Biochemist: The target is an RNA-directed DNA polymerase from Papilionoidea, possibly just one domain: MAETPADFPVDVDLIASATKRDRTLSRVSHYVLSGWPDRVTDSELRPYWLHRSELSFHEECILFGCRVVVPPSLREPCLGALHKTHAGVVQTNALARSYVWWPQLNHDI

The starting binder is an antibody Fv: VH: QVQLQQPGAELVQPGTSVRLSCKASGYDITKLDIHWVKQRPGQGLEWIGEILARRGLINYNEKFKTKATLTVDKSSSTAYMQLSSLTSEDSAVYYCTRDFGPGFPQEYWGQGTLVTVSA VL: DIQMTQSPASLSASVGETVTITCRASGNDGYGDAWYQQKQGKSPQLLVYNTDFLADGVPSRFSGSESGTQYSLKINSLQPEDFGSYYCQHLDQTVLTFGSGTKLELK

A model of the two together, with the target as the first chain:
Amino acid sequence: MAETPADFPVDVDLIASATKRDRTLSRVSHYVLSGWPDRVTDSELRPYWLHRSELSFHEECILFGCRVVVPPSLREPCLGALHKTHAGVVQTNALARSYVWWPQLNHDI
Amino acid sequence: QVQLQQPGAELVQPGTSVRLSCKASGYDITKLDIHWVKQRPGQGLEWIGEILARRGLINYNEKFKTKATLTVDKSSSTAYMQLSSLTSEDSAVYYCTRDFGPGFPQEYWGQGTLVTVSA
Amino acid sequence: DIQMTQSPASLSASVGETVTITCRASGNDGYGDAWYQQKQGKSPQLLVYNTDFLADGVPSRFSGSESGTQYSLKINSLQPEDFGSYYCQHLDQTVLTFGSGTKLELK
């Protein structure tokens, strides 16, 4: 995993802990490390499976490219932190796309 | 090799407190949660709580939140659990464990500390 | 709080038999389940995590599954070393809960 910038919106240790505890992301972590099945039927896994070639695992976090995958339980705090430092949707979206990722991130902004 | 070392036994008096230690070696104690588990003789396992050592983030089983206090001393790589206001109901084996994670494929348990509360 | 009901409390079986142990969560919170084995006088050991993934070194005769809020551990073709106590564990966001345990004894 790339080193976390000083203004990263959520504590990386919290992300690592929440990733391990999230049912879907725990399964994603397993598949990233051990290999994906040829297909998935679980709708929660499908967005990750579609991007499987871009996912990696570092320091107990899932990466989408260089961006950290944020577990569901931390997504609202993450967006809240990004909005506190920036007023506009365009700037918030640009910062989020630089540091974090999850399925439908743009929709949640 | 990852190890969690606990003292074998503690004999304590009712109404007092005891602090149980769990010394971690072979990994960075800040990377994974430390859990504490109680087992009374001949009985099942009870989760007491967990601590994420880097931040001191703590989750307690509601049953234990006034009984147990979890801490970590990062410089000595040691997790602690203090049990307060001891009664005979607190006589048990207490385990510390390092949580399992995908990048840490093995879960580790200490050997347990037998706490005996006697008059 | 999610409560876990583990059954049976004890189970007698012979070597070579297939047994199933169950745990039912009191609600569906979407989190997975784990299974532990504890032999007499020893610390518990993880068998299964996230419902159906085997921990390293666990024989393939062990398997986990789920149906709704019910979680199962199946042991095919019991071996002498499989006798002992088994516990399910369920994760609720921030709280872990163990089942009451199942003692698996040689018939």
């Amino acid at each position: 995993m790339a080193e976390t910038p000083a203004d990263f919106p959520v504590d990386v240790d919290l992300i690592a802990s929440a990733t391990k505890r999230d049912r879907t992301l725990s399964r994603v972590s397993h598949y990233v490390l051990s290999g994906w099945p040829d297909r998935v039927t679980d709708s929660e896994l499908r967005p990750y499976w579609l991007h499987r070639s871009e996912l990696s695992f570092h320091e107990e976090c899932i990466l989408f490219g260089c961006r950290v995958v944020v577990p569901p339980s931390l997504r609202e705090p993450c967006l809240g932190a990004l909005h506190k430092t920036h007023a506009g949707v365009v700037q918030t979206n640009a910062l989020a796309r630089s540091y974090v990722w999850w399925p439908q991130l743009n929709h949640d902004i | 090799q990852v190890q969690l070392q606990q003292p074998g036994a503690e004999l304590v008096q009712p109404g007092t407190s005891v602090r149980l230690s769990c010394k971690a070696s072979g990994y960075d104690i800040t990377k994974l949660d430390i859990h504490w588990v109680k087992q009374r003789p001949g009985q099942g396992l009870e989760w007491i709580g967990e601590i994420l050592a880097r931040r001191g983030l703590i989750n307690y089983n509601e049953k234990f939140k006034t009984k147990a206090t979890l801490t970590v001393d990062k410089s000595s790589s040691t997790a602690y659990m203090q049990l307060s206001s001891l009664t005979s109901e607190d006589s048990a084996v207490y385990y510390c464990t390092r949580d399992f994670g995908p990048g840490f494929p093995q879960e580790y348990w200490g050997q347990g500390t037998l706490v005996t509360v006697s008059a | 709080d999610i409560q876990m009901t583990q059954s049976p409390a004890s189970l007698s079986a012979s070597v070579g038999e297939t047994v199933t142990i169950t745990c039912r969560a009191s609600g569906n919170d979407g989190y997975g389940d784990a299974w532990y084995q504890q032999k007499q006088g020893k610390s518990p050991q993880l068998l299964v995590y996230n419902t159906d993934f085997l921990a390293d070194g666990v024989p393939s005769r062990f398997s986990g599954s789920e149906s709704g809020t019910q979680y199962s551990l199946k042991i095919n073709s019991l071996q002498p070393e499989d006798f002992g106590s088994y516990y399910c564990q369920h994760l609720d966001q921030t709280v872990l809960t163990f089942g009451s345990g199942t003692k698996l004894e040689l018939k």

Where do they meet?

Structural biologist: On a mostly helical patch rich in basic residues. The structures and binding effects here are all computed, not measured. Binder residues carry H: for heavy or L: for light, target residues have no prefix, and numbering is sequential along each chain.

H:D33, H:E50 and H:D99 form salt bridges to K20 and R21, while L:E66 pairs with R23 and L:D52 with R27. L:N50 and L:F53 lie against the helix bearing S26, R27, H30 and Y31. On the acidic flank, H:R54 pairs with D13 and H:R55 with D11. Each step is compared with the reference, the best design so far.

Biochemist: Does H:D33L/L:D52Y/L:L91D gain or lose affinity?

Structural biologist: It is predicted to lose a great deal, and has no reliable pose. The mutations remove the acid bridging K20 and R21, the acid paired with R27, and a leucine resting on R21. Lost charge pairing is a plausible cause, but their effects can't be separated.

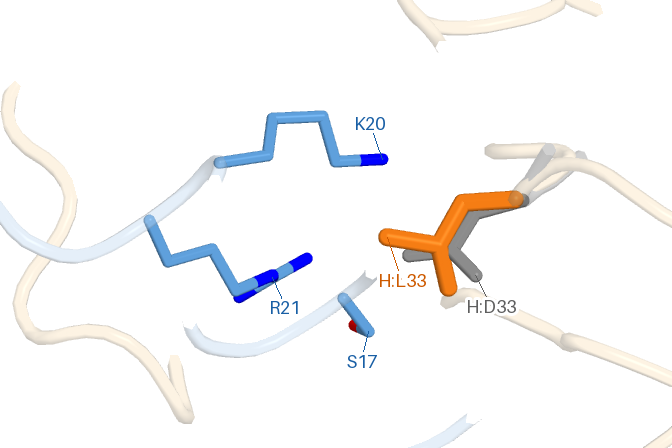
H:D33L laid onto the reference pose near S17, K20 and R21, with the old side chain gray, the new one orange and target residues blue. Each close-up shows one of several predicted models, with close polar atoms joined by dashes; some don't hold up in repeat predictions, and the text doesn't count them.

Biochemist: What's the verdict on H:D99E/L:T51F?

Structural biologist: Unfavorable, with much weaker predicted binding. H:D99 in CDR-H3 pairs with K20, and L:T51 in CDR-L2 only grazes R23. Glutamate keeps the charge but reaches farther, while phenylalanine adds considerable bulk. Either might disturb the fit, but the pose is too uncertain to tell.

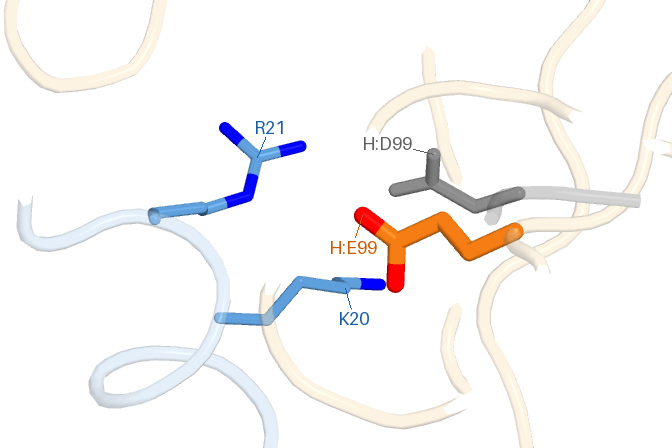
H:D99E laid onto the reference pose beside K20 and R21.

Biochemist: Does H:F100V/L:Y31L outperform the reference?

Structural biologist: No, they are predicted to perform alike. H:F100 only brushes K20, and valine makes no lasting contact. In CDR-L1, the tyrosine's packing on R21 gives way to a faint leucine contact with R23, and H:P102 loses F57. Neither ring seems essential here, though the reference stays.

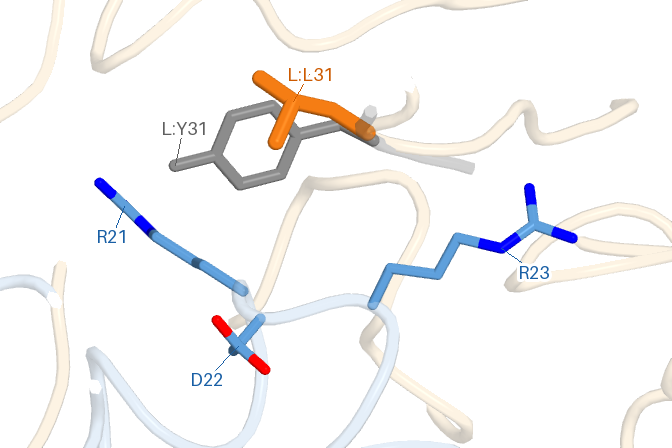
L:Y31L with R21, D22 and R23.

Biochemist: Which way, if any, does H:F100H/L:T51L/L:F53N move binding?

Structural biologist: Sharply downward in the prediction, leaving no trustworthy pose. The first two positions contact the target only lightly, but L:F53 in CDR-L2 covers R27, H30 and Y31. A small, polar asparagine could hardly replace that broad surface, so it is my suspect among the three.

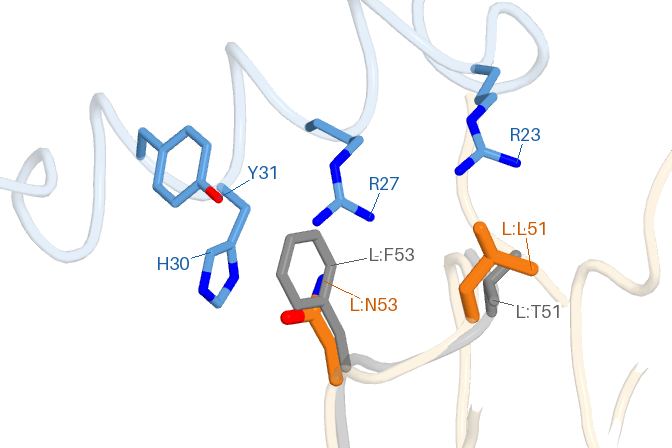
L:F53N and L:T51L laid onto the reference pose near R23, R27, H30 and Y31.

Biochemist: Is H:F100D harmful or helpful?

Structural biologist: Harmful, according to the prediction, and the pose becomes uncertain. An acid near K20 sounds attractive, but this one directly follows H:D99. Since valine is tolerated in the earlier pair, the position may prefer a nonpolar residue that supports the loop.

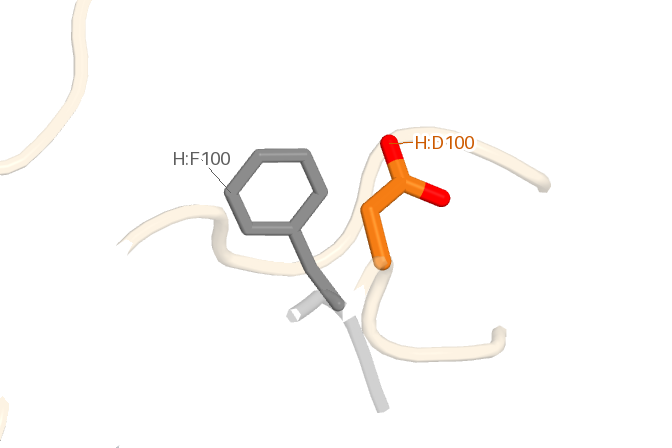
H:F100D, with no target residue close enough to draw.

Biochemist: With L:G30Y/L:G32L, should we expect improvement?

Structural biologist: Yes, a clear improvement is expected, and this becomes the reference. Both CDR-L1 glycines only skim R23. The new tyrosine finds no stable contact, but the leucine packs against R21, whose long aliphatic stem suits a nonpolar neighbor. That contact may explain the gain, although replacing either glycine could also stiffen the loop.

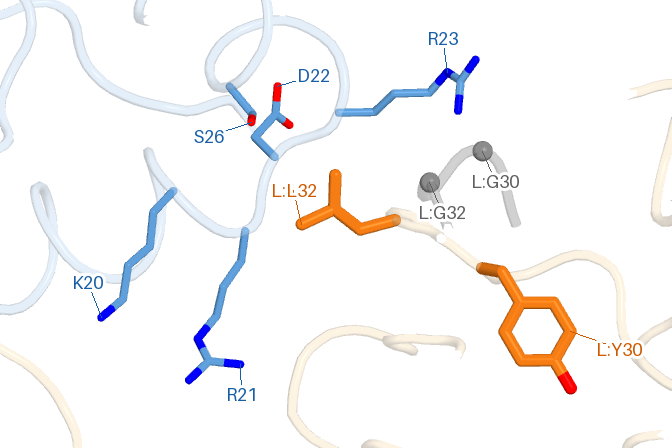
L:G32L and L:G30Y with K20, R21, D22, R23 and S26.

Biochemist: Does H:L57Q/H:G101S/L:Y31R gain or lose affinity?

Structural biologist: It loses heavily in the prediction, and the pose shifts. H:L57 rests on L14 and H:G101 brushes K20 and E60, but neither replacement holds a contact. L:Y31, now just grazing R23, becomes an arginine close to R21 and R23, where repulsion is plausible. H:R55 gains a salt bridge to D13 but stops packing on D11, H:F104 moves from E60 to L33, and H:D33 loses R21.

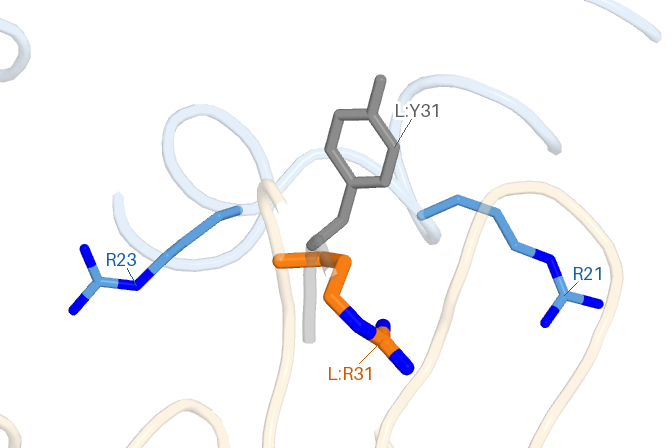
L:Y31R beside R21 and R23.

Biochemist: What's the verdict on L:Y49F/L:T51K/L:D52F?

Structural biologist: Strongly unfavorable for predicted binding, with no dependable pose. The framework residue L:Y49 loses the hydroxyl that hydrogen-bonds to H30. L:T51, now hydrogen-bonded to R23, turns positive, and the acid paired with R27 disappears. Together they probably make CDR-L2 a poor match for this basic helix.

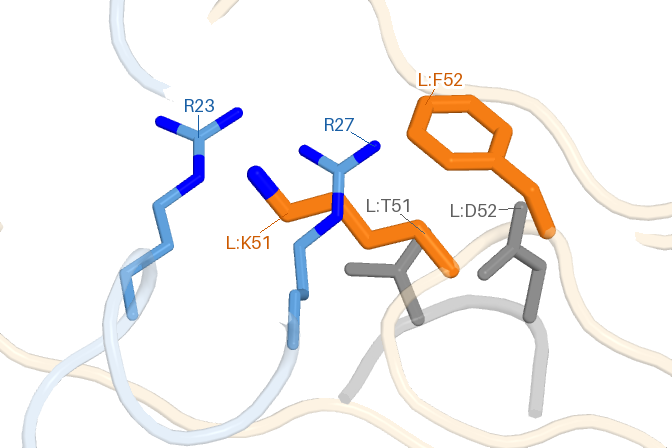
L:T51K and L:D52F with R23 and R27.

Biochemist: Does H:D33G outperform the reference?

Structural biologist: No, it is predicted to underperform. The CDR-H1 aspartate bridges to both K20 and R21, whereas glycine keeps no regular contact. As a lone mutation, it suggests that this side chain contributes.

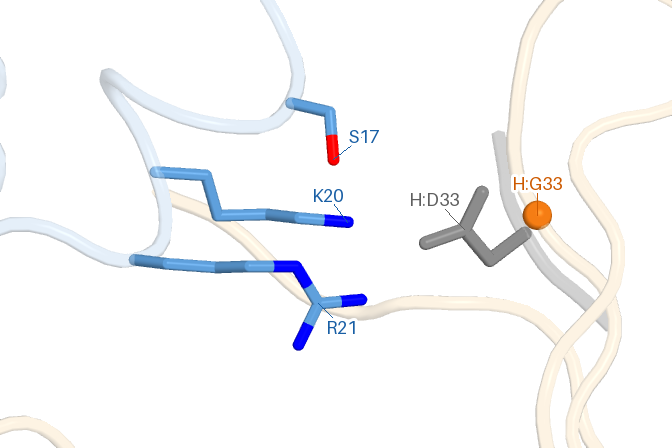
H:D33G near S17, K20 and R21.

Biochemist: In what direction does L:L32D/L:F53L move binding?

Structural biologist: Far downward, as modelled, and the binder can't be placed with confidence. Aspartate could complement R21, but it gives up leucine's nonpolar packing there. Meanwhile, the ring covering R27, H30 and Y31 becomes a smaller aliphatic group. Either loss could be responsible.

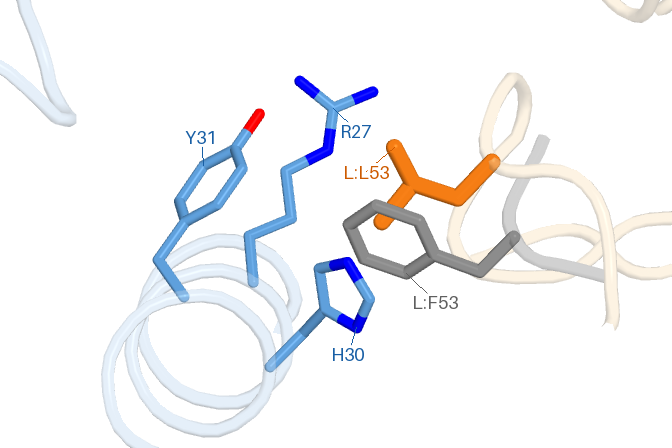
L:F53L with R27, H30 and Y31.

Biochemist: Is H:D33N/H:F104H harmful or helpful?

Structural biologist: Neither, by the prediction, so the reference stands. Asparagine gives up the salt bridges to K20 and R21, and histidine only grazes E60, where the CDR-H3 phenylalanine packs. H:L57 also loses L14, and L:L32 loses R21. The contacts don't explain this tolerance. Perhaps aspartate's size and polarity, which asparagine shares and glycine and leucine lack, matter more than its charge, or perhaps the histidine compensates.

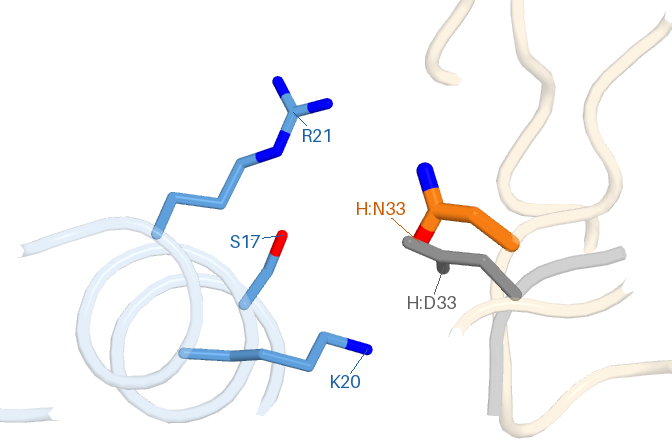
H:D33N near S17, K20 and R21.

Biochemist: Should we expect L:F53I/L:L91N to improve the binder?

Structural biologist: No, expect a decline. Isoleucine keeps H30 but loses the ring's contacts with R27 and Y31. In CDR-L3, asparagine scarcely reaches R21, which the leucine packs against. Both thin the packing, and either may account for the drop.

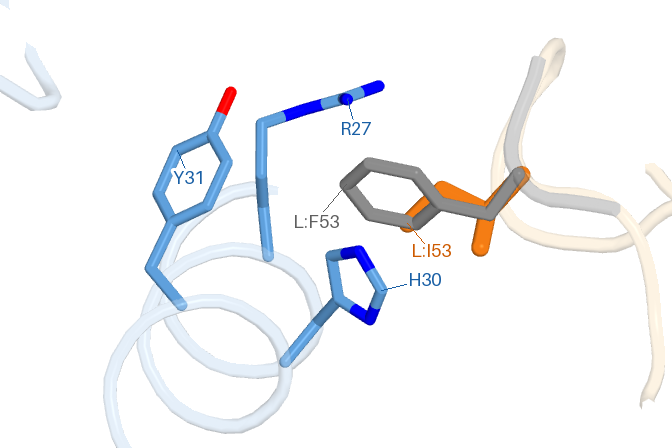
L:F53I with R27, H30 and Y31.

Biochemist: Does L:N50Y gain or lose affinity?

Structural biologist: The predicted loss is large, and no convincing pose remains. This CDR-L2 asparagine hydrogen-bonds to S26 and the backbone of R23, packs on R27, and bonds to R27 through its own backbone. Tyrosine is probably too large for that niche and cannot reproduce the amide's bonding.

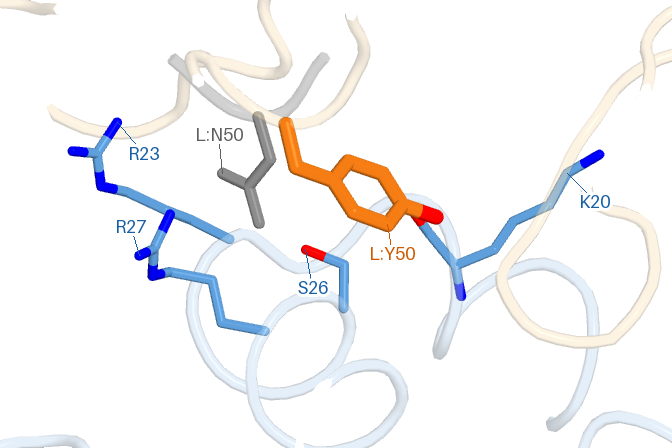
L:N50Y with K20, R23, S26 and R27.

Biochemist: What's the verdict on H:P102I?

Structural biologist: Favorable, with stronger predicted binding, so it becomes the reference. The CDR-H3 proline packs only on S29, while isoleucine reaches S29, H30, L33 and F57 and adds a backbone hydrogen bond to S26. It likely fills this partly hydrophobic patch better, and it frees a backbone NH that proline lacks.

Elsewhere, H:D99 packs against K20 but nears the like-charged E60. The gain comes despite lost packing of H:R55 on D11, H:L57 on L14 and H:F104 on E60.

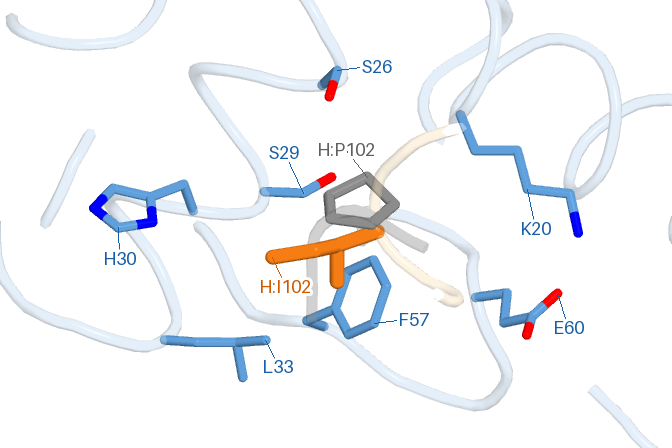
H:P102I with K20, S26, S29, H30, L33, F57 and E60.

Biochemist: Does H:G101E/H:F104D/L:Y49W outperform the reference?

Structural biologist: Yes, it is predicted to, and all three carry forward. Tryptophan trades tyrosine's hydrogen bond to H30 for packing against it. H:G101 only skims K20, F57 and E60, whereas glutamate packs on E60 despite their like charges. H:F104 lightly contacts K20 and R21, and aspartate holds no contact.

Around K20, H:F100 gains packing and a backbone hydrogen bond, and H:I102 gains packing. H:D33 loses its K20 salt bridge, and H:D99 stops packing there and moves away from E60. The rearranged loop, the larger ring or the extra negative charge might each help, but none is isolated.

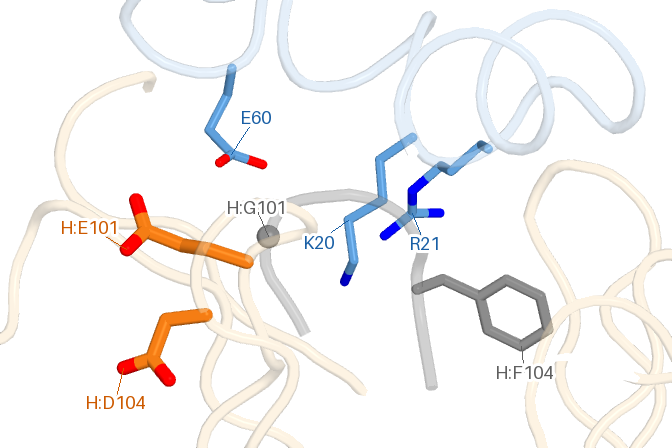
H:G101E and H:F104D with K20, R21 and E60.

Biochemist: Which way does L:L32F move binding?

Structural biologist: Downward in the prediction, so leucine stays. It now packs on both R21 and R23, while phenylalanine makes only glancing contacts with K20, R23 and S26. The rigid ring apparently fits less well against the arginines.

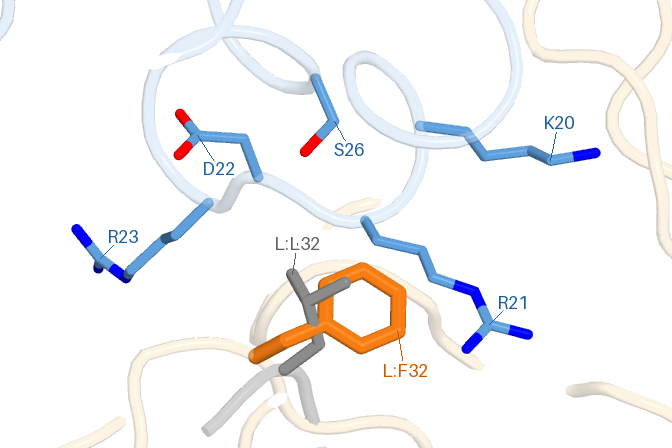
L:L32F with K20, R21, D22, R23 and S26.

Biochemist: Which design comes out best overall?

Structural biologist: The one carrying H:G101E/H:P102I/H:F104D/L:G30Y/L:G32L/L:Y49W: VH: QVQLQQPGAELVQPGTSVRLSCKASGYDITKLDIHWVKQRPGQGLEWIGEILARRGLINYNEKFKTKATLTVDKSSSTAYMQLSSLTSEDSAVYYCTRDFEIGDPQEYWGQGTLVTVSA VL: DIQMTQSPASLSASVGETVTITCRASGNDYYLDAWYQQKQGKSPQLLVWNTDFLADGVPSRFSGSESGTQYSLKINSLQPEDFGSYYCQHLDQTVLTFGSGTKLELK

It is predicted to bind far better than the start, with moderate confidence in the modelled interface.

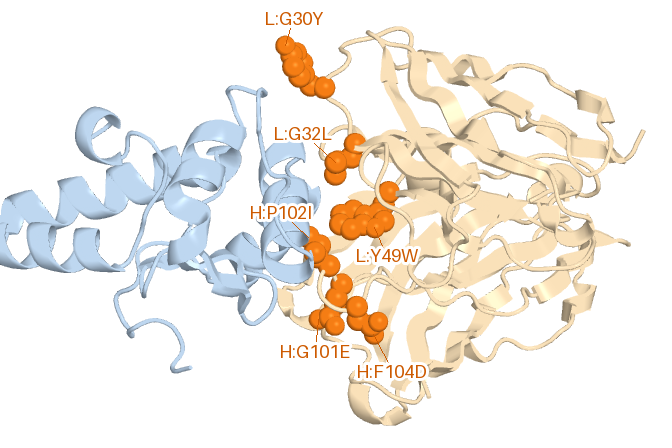
The whole final complex, with the target pale blue, the binder pale orange and side chains that differ from the start as orange spheres.

Biochemist: So what does this target want from a binder?

Structural biologist: The predictions favor charge pairing combined with well-fitted packing. The best design keeps H:D99 at K20, H:D33 and H:E50 at R21, L:E66 at R23 and L:D52 at R27, with H:R54 and H:R55 facing D13 and D11. Most of these pairs are never probed alone.

The clearest preferences are a small amide at L:N50 and a branched hydrophobe at H:I102, against S29 and F57. Leucine suits L:L32, beside R21 and R23. Combined mutations also point to leucine at L:L91 and aromatic rings at L:W49 and L:F53, over H30 and its neighbors.

The predictions argue against bulky rings at L:N50 or L:L32, glycine at H:D33 and aspartate at H:F100. More tentatively, avoid positive charges facing R21 and R23, and avoid trading nonpolar packing for an acid simply because the target is basic.